The target here is an HPt domain-containing protein from Pseudorhodoferax, and the binder is a small helical protein of 70 residues. The site poses a mixed chemical problem. Its surface carries greasy side chains, such as Leu18, Leu22 and Ile57, but arginines crowd around them: Arg11, Arg21, Arg25, Arg30. A binder must bury oil against oil while answering a great deal of positive charge. Asp15, an acid, adds a local exception. The structures and the changes in binding described here are all computed; none has been measured.

Target sequence: MPVSFSLGLYRCVRDPALYMRLLMRFLTTRLTMPQDIHRLWSQGEQEEARRVVHSAISSLGTIGALPLADVARALHVAMSSDPAGVPAQLDAFTREHALAVAAIRQYVERQG

Starting binder sequence: SEKIEKLIEGLREFAKNKPEDVKEFVEDIIESIKAKGDLEAALQLVKNYAERLFDDDKKVLEYYIEKAEQ

The predicted pose of the binder on its target:
Amino acid sequence: MPVSFSLGLYRCVRDPALYMRLLMRFLTTRLTMPQDIHRLWSQGEQEEARRVVHSAISSLGTIGALPLADVARALHVAMSSDPAGVPAQLDAFTREHALAVAAIRQYVERQG
Amino acid sequence: SEKIEKLIEGLREFAKNKPEDVKEFVEDIIESIKAKGDLEAALQLVKNYAERLFDDDKKVLEYYIEKAEQ
């Protein structure tokens, strides 16, 4: 599953209002994240690209987007120690990000 | 409570040198803490968040958790 909503709720100390707010913030602030990272990396702004990935990782884990958090960590490591591997890791990140966005949109719609 | 206010102060100090999206995430946590007014729930929420941080950031936030518990 791209997002564990039960884990996200648990990490929010079963505060559904907080959890919904965090999911909505993800949809408003992280929607274009793969495109932003790709642009920064391809333009040679590698430290900024790495900082964007770094800043997101804890929030992804908190909301329960575990596969996305895992690929974000792998991408972050590659940006410092294996730059040649970054395009492949960014592809993986982009794929997991799309799955998480779709799952979160569906969840938010069902909550109403 | 005095301990809840101390915890909120620590969270804001933690977020001070962070990117805007992290600051916004922390403010969401703070708003939940204010709304519930429950120290035990607030400490658990901040501890849960701290567990998802990189080691250096986790240590900083754990320091503020400990200060608020005193």

In the starting model, the binder's helices 2 and 3 supply most of the contacts. Helix 2 offers Phe25 to the greasy patch and the acids Asp21, Glu24 and Asp28 to the arginines. Helix 3 places Leu45 against Cys12, Val13 and Leu18 of the target, with Asn48 beside Arg11. This design is the first baseline.

The first trial makes the replacement Phe25Arg, in the middle of binder helix 2. Phe25 packs against target residues Leu22, Ser59 and Thr62. The variant ranks far lower, and the baseline stands. The model gives no dependable placement for Arg25, so its contacts cannot be read. A likely reason is charge: arginine brings a positive group to a greasy spot with target arginines nearby.

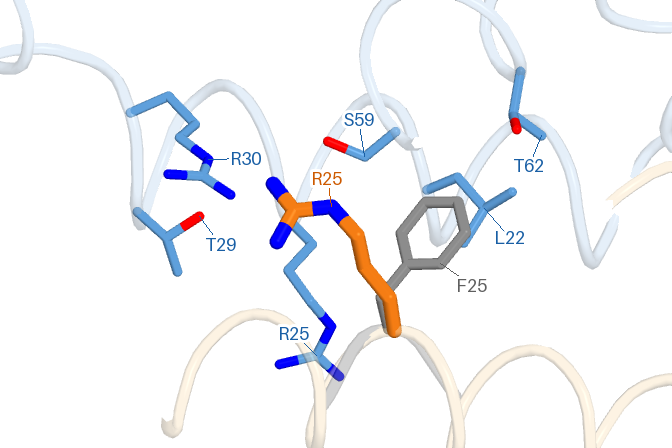
Phe25Arg laid onto the earlier pose, with the old side chain in gray, the new one in orange, and target residues Leu22, Arg25, Thr29, Arg30, Ser59 and Thr62 in blue. The close-ups each come from a single predicted structure, whose polar contacts are dashed; a bond that most other predictions lack is treated as absent in the text.

The next trial moves to binder helix 3 with Leu45Tyr. Leu45 nestles against the target's Cys12, Val13 and Leu18. The calculation strongly disfavors the replacement, which is dropped. Tyr45 has no reliably modelled position; its larger, partly polar ring may simply not suit a place that leucine fills.

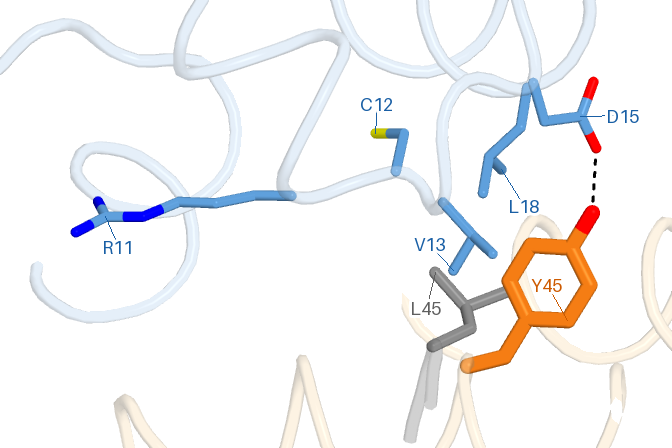
Leu45Tyr beside target residues Arg11, Cys12, Val13, Asp15 and Leu18.

Another trial pairs Leu45Val with Phe54Ala. Leu45 has the contacts just described, while Phe54, in a binder loop, lies against His54, Ile57 and His76 of the target. The pair is predicted to be tolerated, ranking about level with the baseline, which is kept. Val45 still meets Val13, but Ala54 makes no lasting contact. The whole pose shifts: Asp21 gives up its salt bridge with Arg30 and gains a hydrogen bond to Ser58. These exchanges may offset one another, though the trial cannot separate the two replacements.

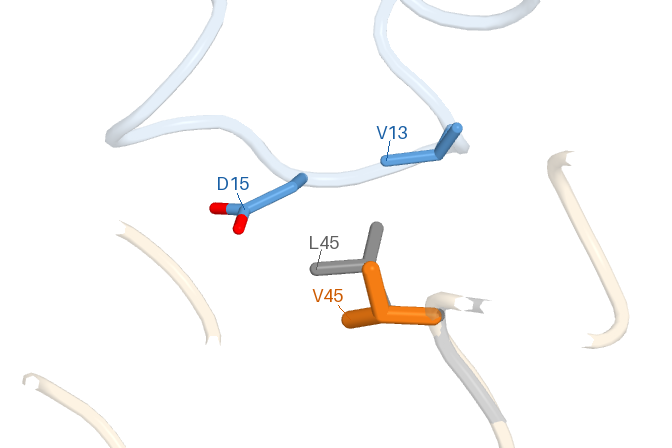
Leu45Val, with the old binder laid onto the new pose, near target residues Val13 and Asp15.

Gln44Leu comes next, at a helix 3 position where glutamine packs on the target's Val13. The variant comes out behind in the prediction, and the baseline remains. Leu44 packs on Val13 just as glutamine does, so the contacts do not explain the loss.

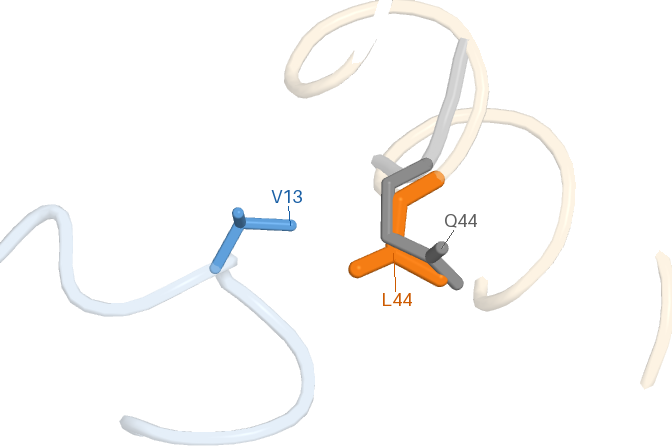
Gln44Leu beside target residue Val13.

Position 45 is tested again with Leu45Trp, which sets the largest natural side chain where leucine touches Cys12, Val13 and Leu18. It is predicted to be severely damaging and is not carried forward. As with tyrosine, no trustworthy placement emerges, which is consistent with a bulky ring being too large here.

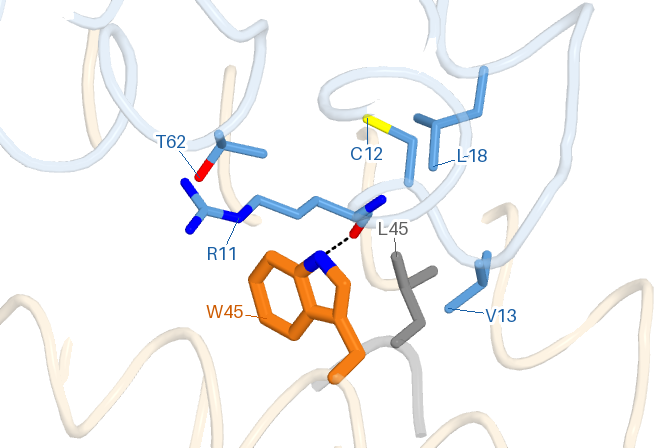
Leu45Trp among target residues Arg11, Cys12, Val13, Leu18 and Thr62.

The following trial combines Asp28Trp and Glu31Asp, both in binder helix 2. Asp28 packs on target residues Arg21, Leu22 and Arg25 and forms a salt bridge with Arg25; Glu31 only grazes Arg21. The pair ranks far lower, so the baseline is unchanged. Neither new side chain can be placed with confidence. Tryptophan cannot replace the negative charge that Asp28 offers Arg25, a plausible part of the problem, but the two replacements are not tested apart.

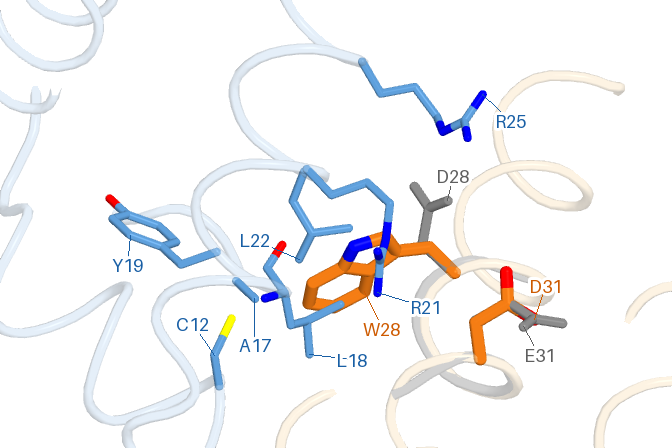
Asp28Trp and Glu31Asp laid onto the earlier pose, with target residues Cys12, Ala17, Leu18, Tyr19, Arg21, Leu22 and Arg25.

Ile29Phe then alters a helix 2 residue that makes only slight contact with the target's Leu18. The variant is predicted to bind more tightly and becomes the new baseline. Phe29 packs on both Leu18 and Leu22. The larger greasy side chain probably covers more of the target's greasy surface.

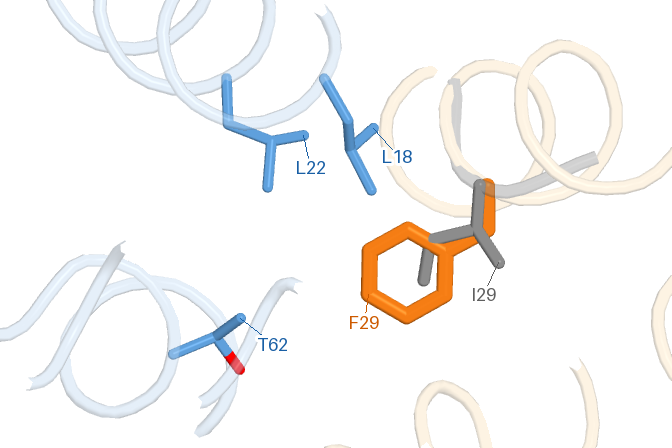
Ile29Phe beside target residues Leu18, Leu22 and Thr62.

With Phe29 in place, Asn48Asp is tried in helix 3. The side chain of Asn48 hydrogen-bonds to the backbone of the target's Arg11 and packs on that residue. The replacement ranks far lower and is set aside. Asp48 turns to Tyr10 instead, packing and hydrogen-bonding there, while the pose shifts and Phe25 loses its packing on Ser59. A negative charge near arginine might look attractive, but it apparently does not make up for the lost Arg11 contacts.

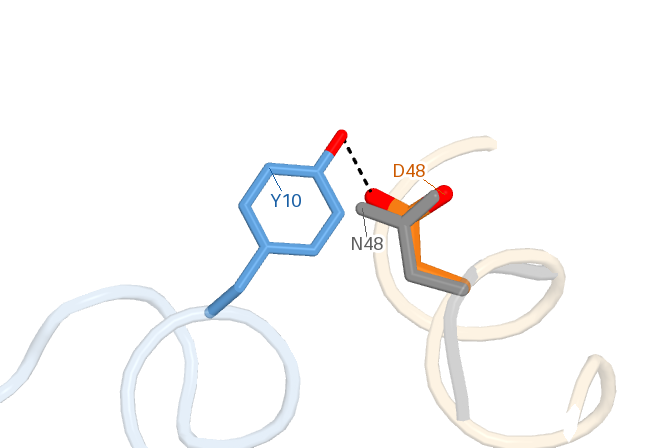
Asn48Asp, with the old binder laid onto the new pose, beside target residue Tyr10.

Glu24Asp and Phe54Pro are then made together. Glu24, in helix 2, packs on and forms a salt bridge with the target's Arg25; loop residue Phe54 packs on His54, Ile57 and His76. The pair is predicted to bind more weakly, and the baseline is retained. Asp24 preserves both contacts with Arg25, whereas Pro54 merely skims His54. Binder residues Tyr49 and Leu53 also lose their packing on Ser58. The loss of greasy ring surface at position 54 may contribute, but the blame cannot be assigned to one replacement.

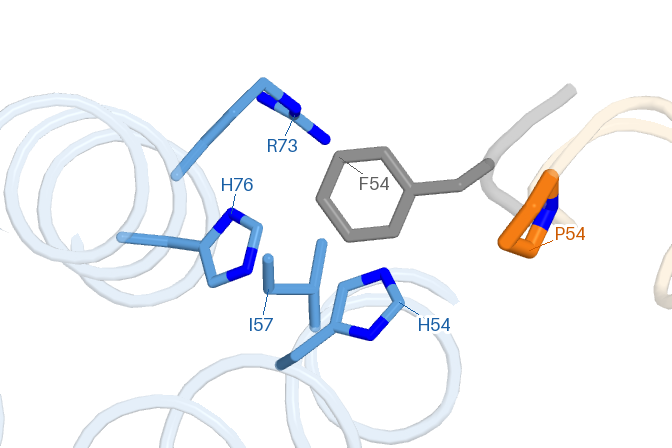
Phe54Pro beside target residues His54, Ile57, Arg73 and His76.

Val22Thr changes a helix 2 side chain that packs on the target's Ser55. It is favored by the calculation and joins Phe29 in a new baseline. Thr22 hydrogen-bonds to Ser55, a sensible match, since threonine brings a polar group that valine lacks. Elsewhere, Pro19 and the backbone of Asn17 gain contacts with Arg51, while Phe54 gives up its packing on His54 and His76.

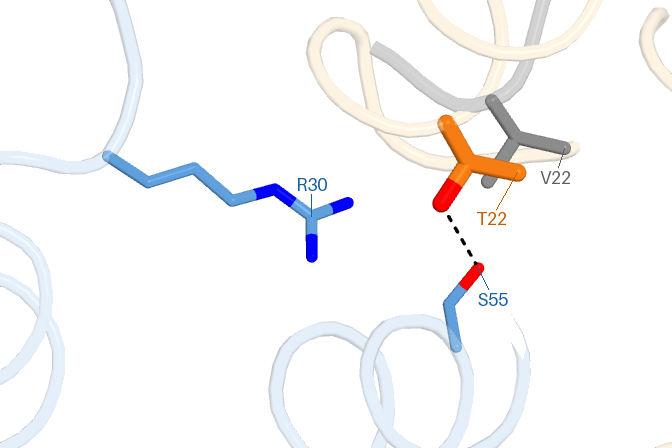
Val22Thr beside target residues Arg30 and Ser55.

The next pair is Pro19Gln, in a loop, and Tyr49Ser, in helix 3. Pro19 packs on the target's Arg51, Val52 and Ser55, and Tyr49 packs on Ser58. Together they come out far behind, and the baseline holds. Gln19 gains a hydrogen bond to Ser55, and Ser49 forms hydrogen bonds to Ser58, yet Thr22 loses its own bond to Ser55 and Phe29 its packing on Leu22. Less greasy contact may outweigh the added polar bonds, though neither replacement can be singled out.

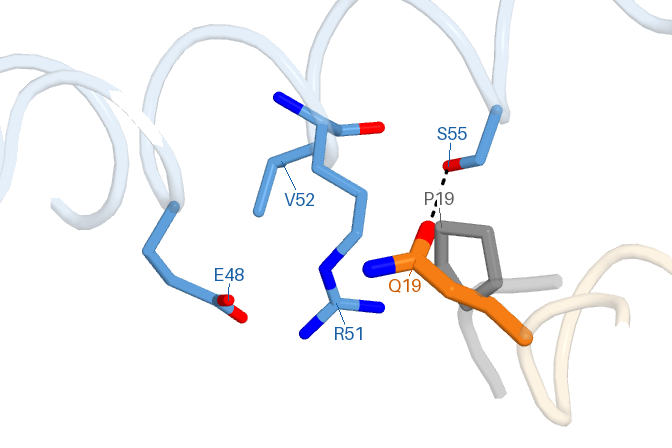
Pro19Gln beside target residues Glu48, Arg51, Val52 and Ser55.

Asp56Gly lies in binder helix 4, where Asp56 has no steady contact with the target. Even so, the variant ranks far lower and is rejected. No dependable pose is available, and direct contacts offer no explanation. Glycine's flexibility may unsettle the binder itself.

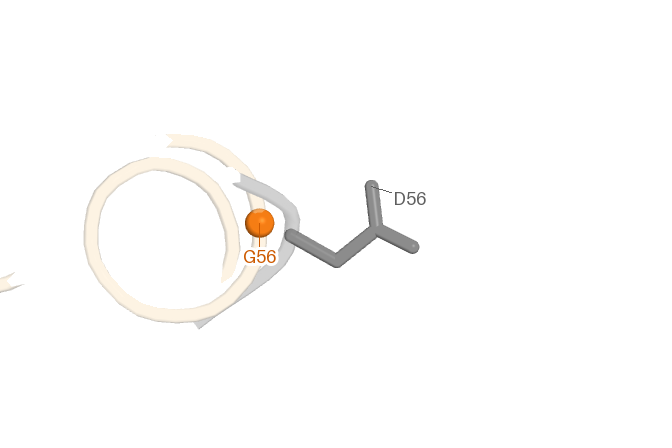
Asp56Gly laid onto the earlier pose, with no target residue close enough to draw.

Tyr49Phe and Arg52Gln then change two helix 3 residues at once. Tyr49 packs on the target's Ser58; Arg52 packs on Arg11, Ser58 and Gly61, placing like charges close together at Arg11. The pair is predicted to be advantageous, and both replacements enter the baseline. Phe49 keeps the Ser58 contact, while Gln52 hydrogen-bonds to Arg11 and still packs on it and on Ser58. Relief of the charge clash is a reasonable inference, but the shares of the two replacements remain unknown.

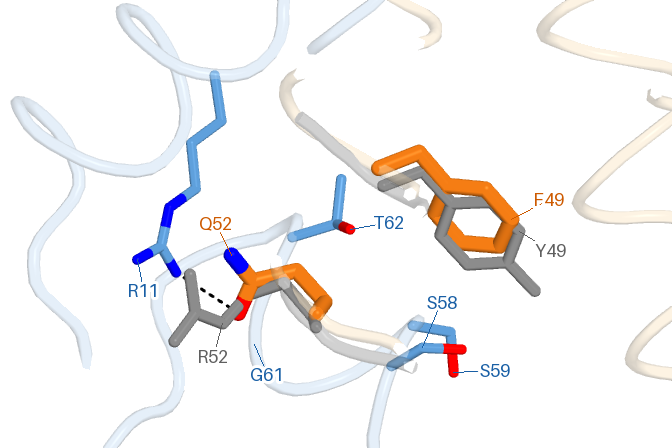
Tyr49Phe and Arg52Gln beside target residues Arg11, Ser58, Ser59, Gly61 and Thr62.

Lys36Pro tests a helix 2 position where lysine forms a salt bridge with the target's Asp15. It is predicted to be highly damaging, so Lys36 stays. Pro36 makes no steady contact with the target, and Asp28 loses its packing on Arg21. Proline carries no charge to pair with Asp15, and it also tends to disrupt helices.

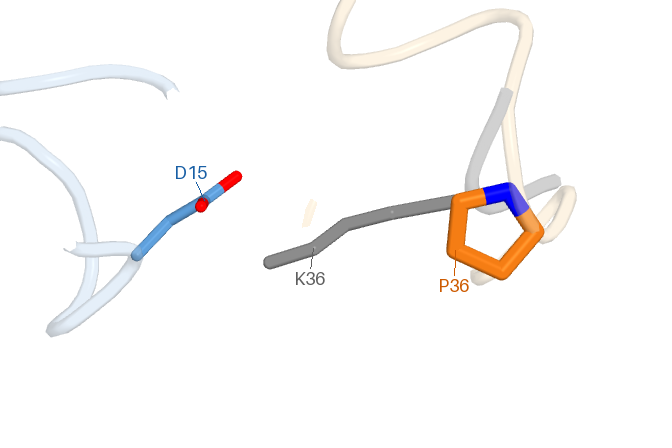
Lys36Pro beside target residue Asp15.

Leu45Met returns to the leucine that packs on Cys12, Val13 and Leu18. Despite methionine's greasy character, the variant ranks far lower and is discarded. Met45 keeps only Leu18. The lost packing may matter, but valine also makes fewer contacts in its paired, shifted pose without a clear penalty, so contacts alone are an incomplete explanation.

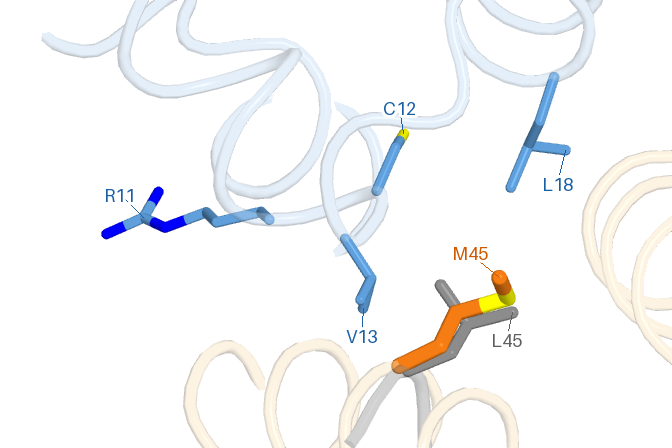
Leu45Met among target residues Arg11, Cys12, Val13 and Leu18.

Lys36Glu and Asn48Glu are made together. Lys36 forms the salt bridge with the target's Asp15, and Asn48 packs on Arg11 and hydrogen-bonds to its backbone. The calculation strongly disfavors the pair, and the baseline is kept. Neither glutamate has a reliable placement. At position 36, a negative side chain would face the negative Asp15, a likely source of repulsion, but the separate effects are unresolved.

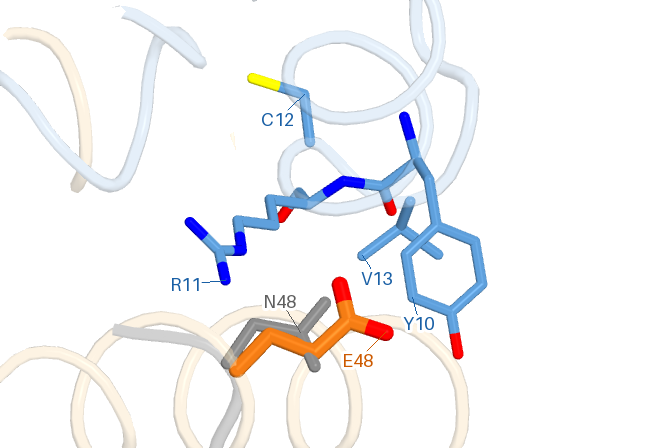
Asn48Glu laid onto the earlier pose, with target residues Tyr10, Arg11, Cys12 and Val13.

Phe25Leu and Phe29Trp alter the two helix 2 aromatics. Phe25 packs on the target's Leu22, Ser59 and Thr62, and Phe29 on Leu22 and Thr62. The pair is predicted to bind much more weakly, and it is not adopted. Leu25 retains only Leu22, and Trp29 makes just slight contact with Leu18. The reduced packing fits the result, without showing which replacement costs more.

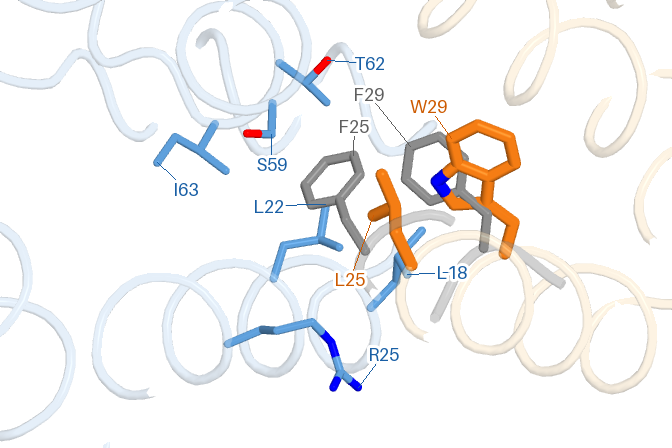
Phe25Leu and Phe29Trp among target residues Leu18, Leu22, Arg25, Ser59, Thr62 and Ile63.

The overall best design is therefore the baseline carrying Val22Thr, Ile29Phe, Tyr49Phe and Arg52Gln. It ranks far higher than the starting design, and its interface is modelled with confidence.

Best binder sequence: SEKIEKLIEGLREFAKNKPEDTKEFVEDFIESIKAKGDLEAALQLVKNFAEQLFDDDKKVLEYYIEKAEQ

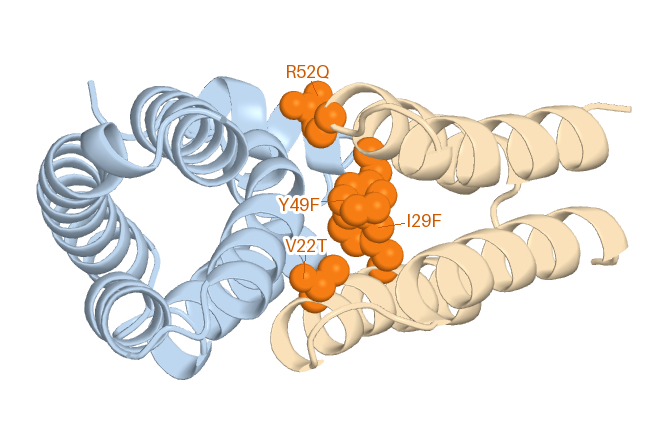
The whole complex, with the target in pale blue, the binder in pale orange, and side chains that differ from the start as orange spheres.

The predictions favor a binder that meets this target with two kinds of surface. Along helix 2, phenylalanines at 25 and 29 cover the greasy ground around Leu22 and Thr62; arginine at 25 is strongly disfavored, and shrinking 25 while enlarging 29 also fails as a pair. Around them, acids at 24 and 28 suit the target's arginines, and threonine at 22 suits Ser55 and Arg30. Lysine at 36 answers Asp15, and proline there is damaging.

On helix 3, leucine at 45 is the safest choice: tyrosine, tryptophan and methionine all rank far lower, while valine is tolerated only in a paired trial. Asparagine at 48 holds Arg11, and aspartate does not substitute for it. Phenylalanine at 49 and neutral, polar glutamine at 52 are favored together, with their separate value unproven. Glutamine at 44 and aspartate at 56 are also better kept, for reasons the contacts leave open. Position 54 is less clear, since its replacements were tested only in pairs.

The broad lesson is to match each patch: greasy rings where they fit, acids near arginines, and lysine near Asp15. What to avoid is added positive charge beside the arginines, oversized rings at 45, and the assumption that a new hydrogen bond will repay lost packing.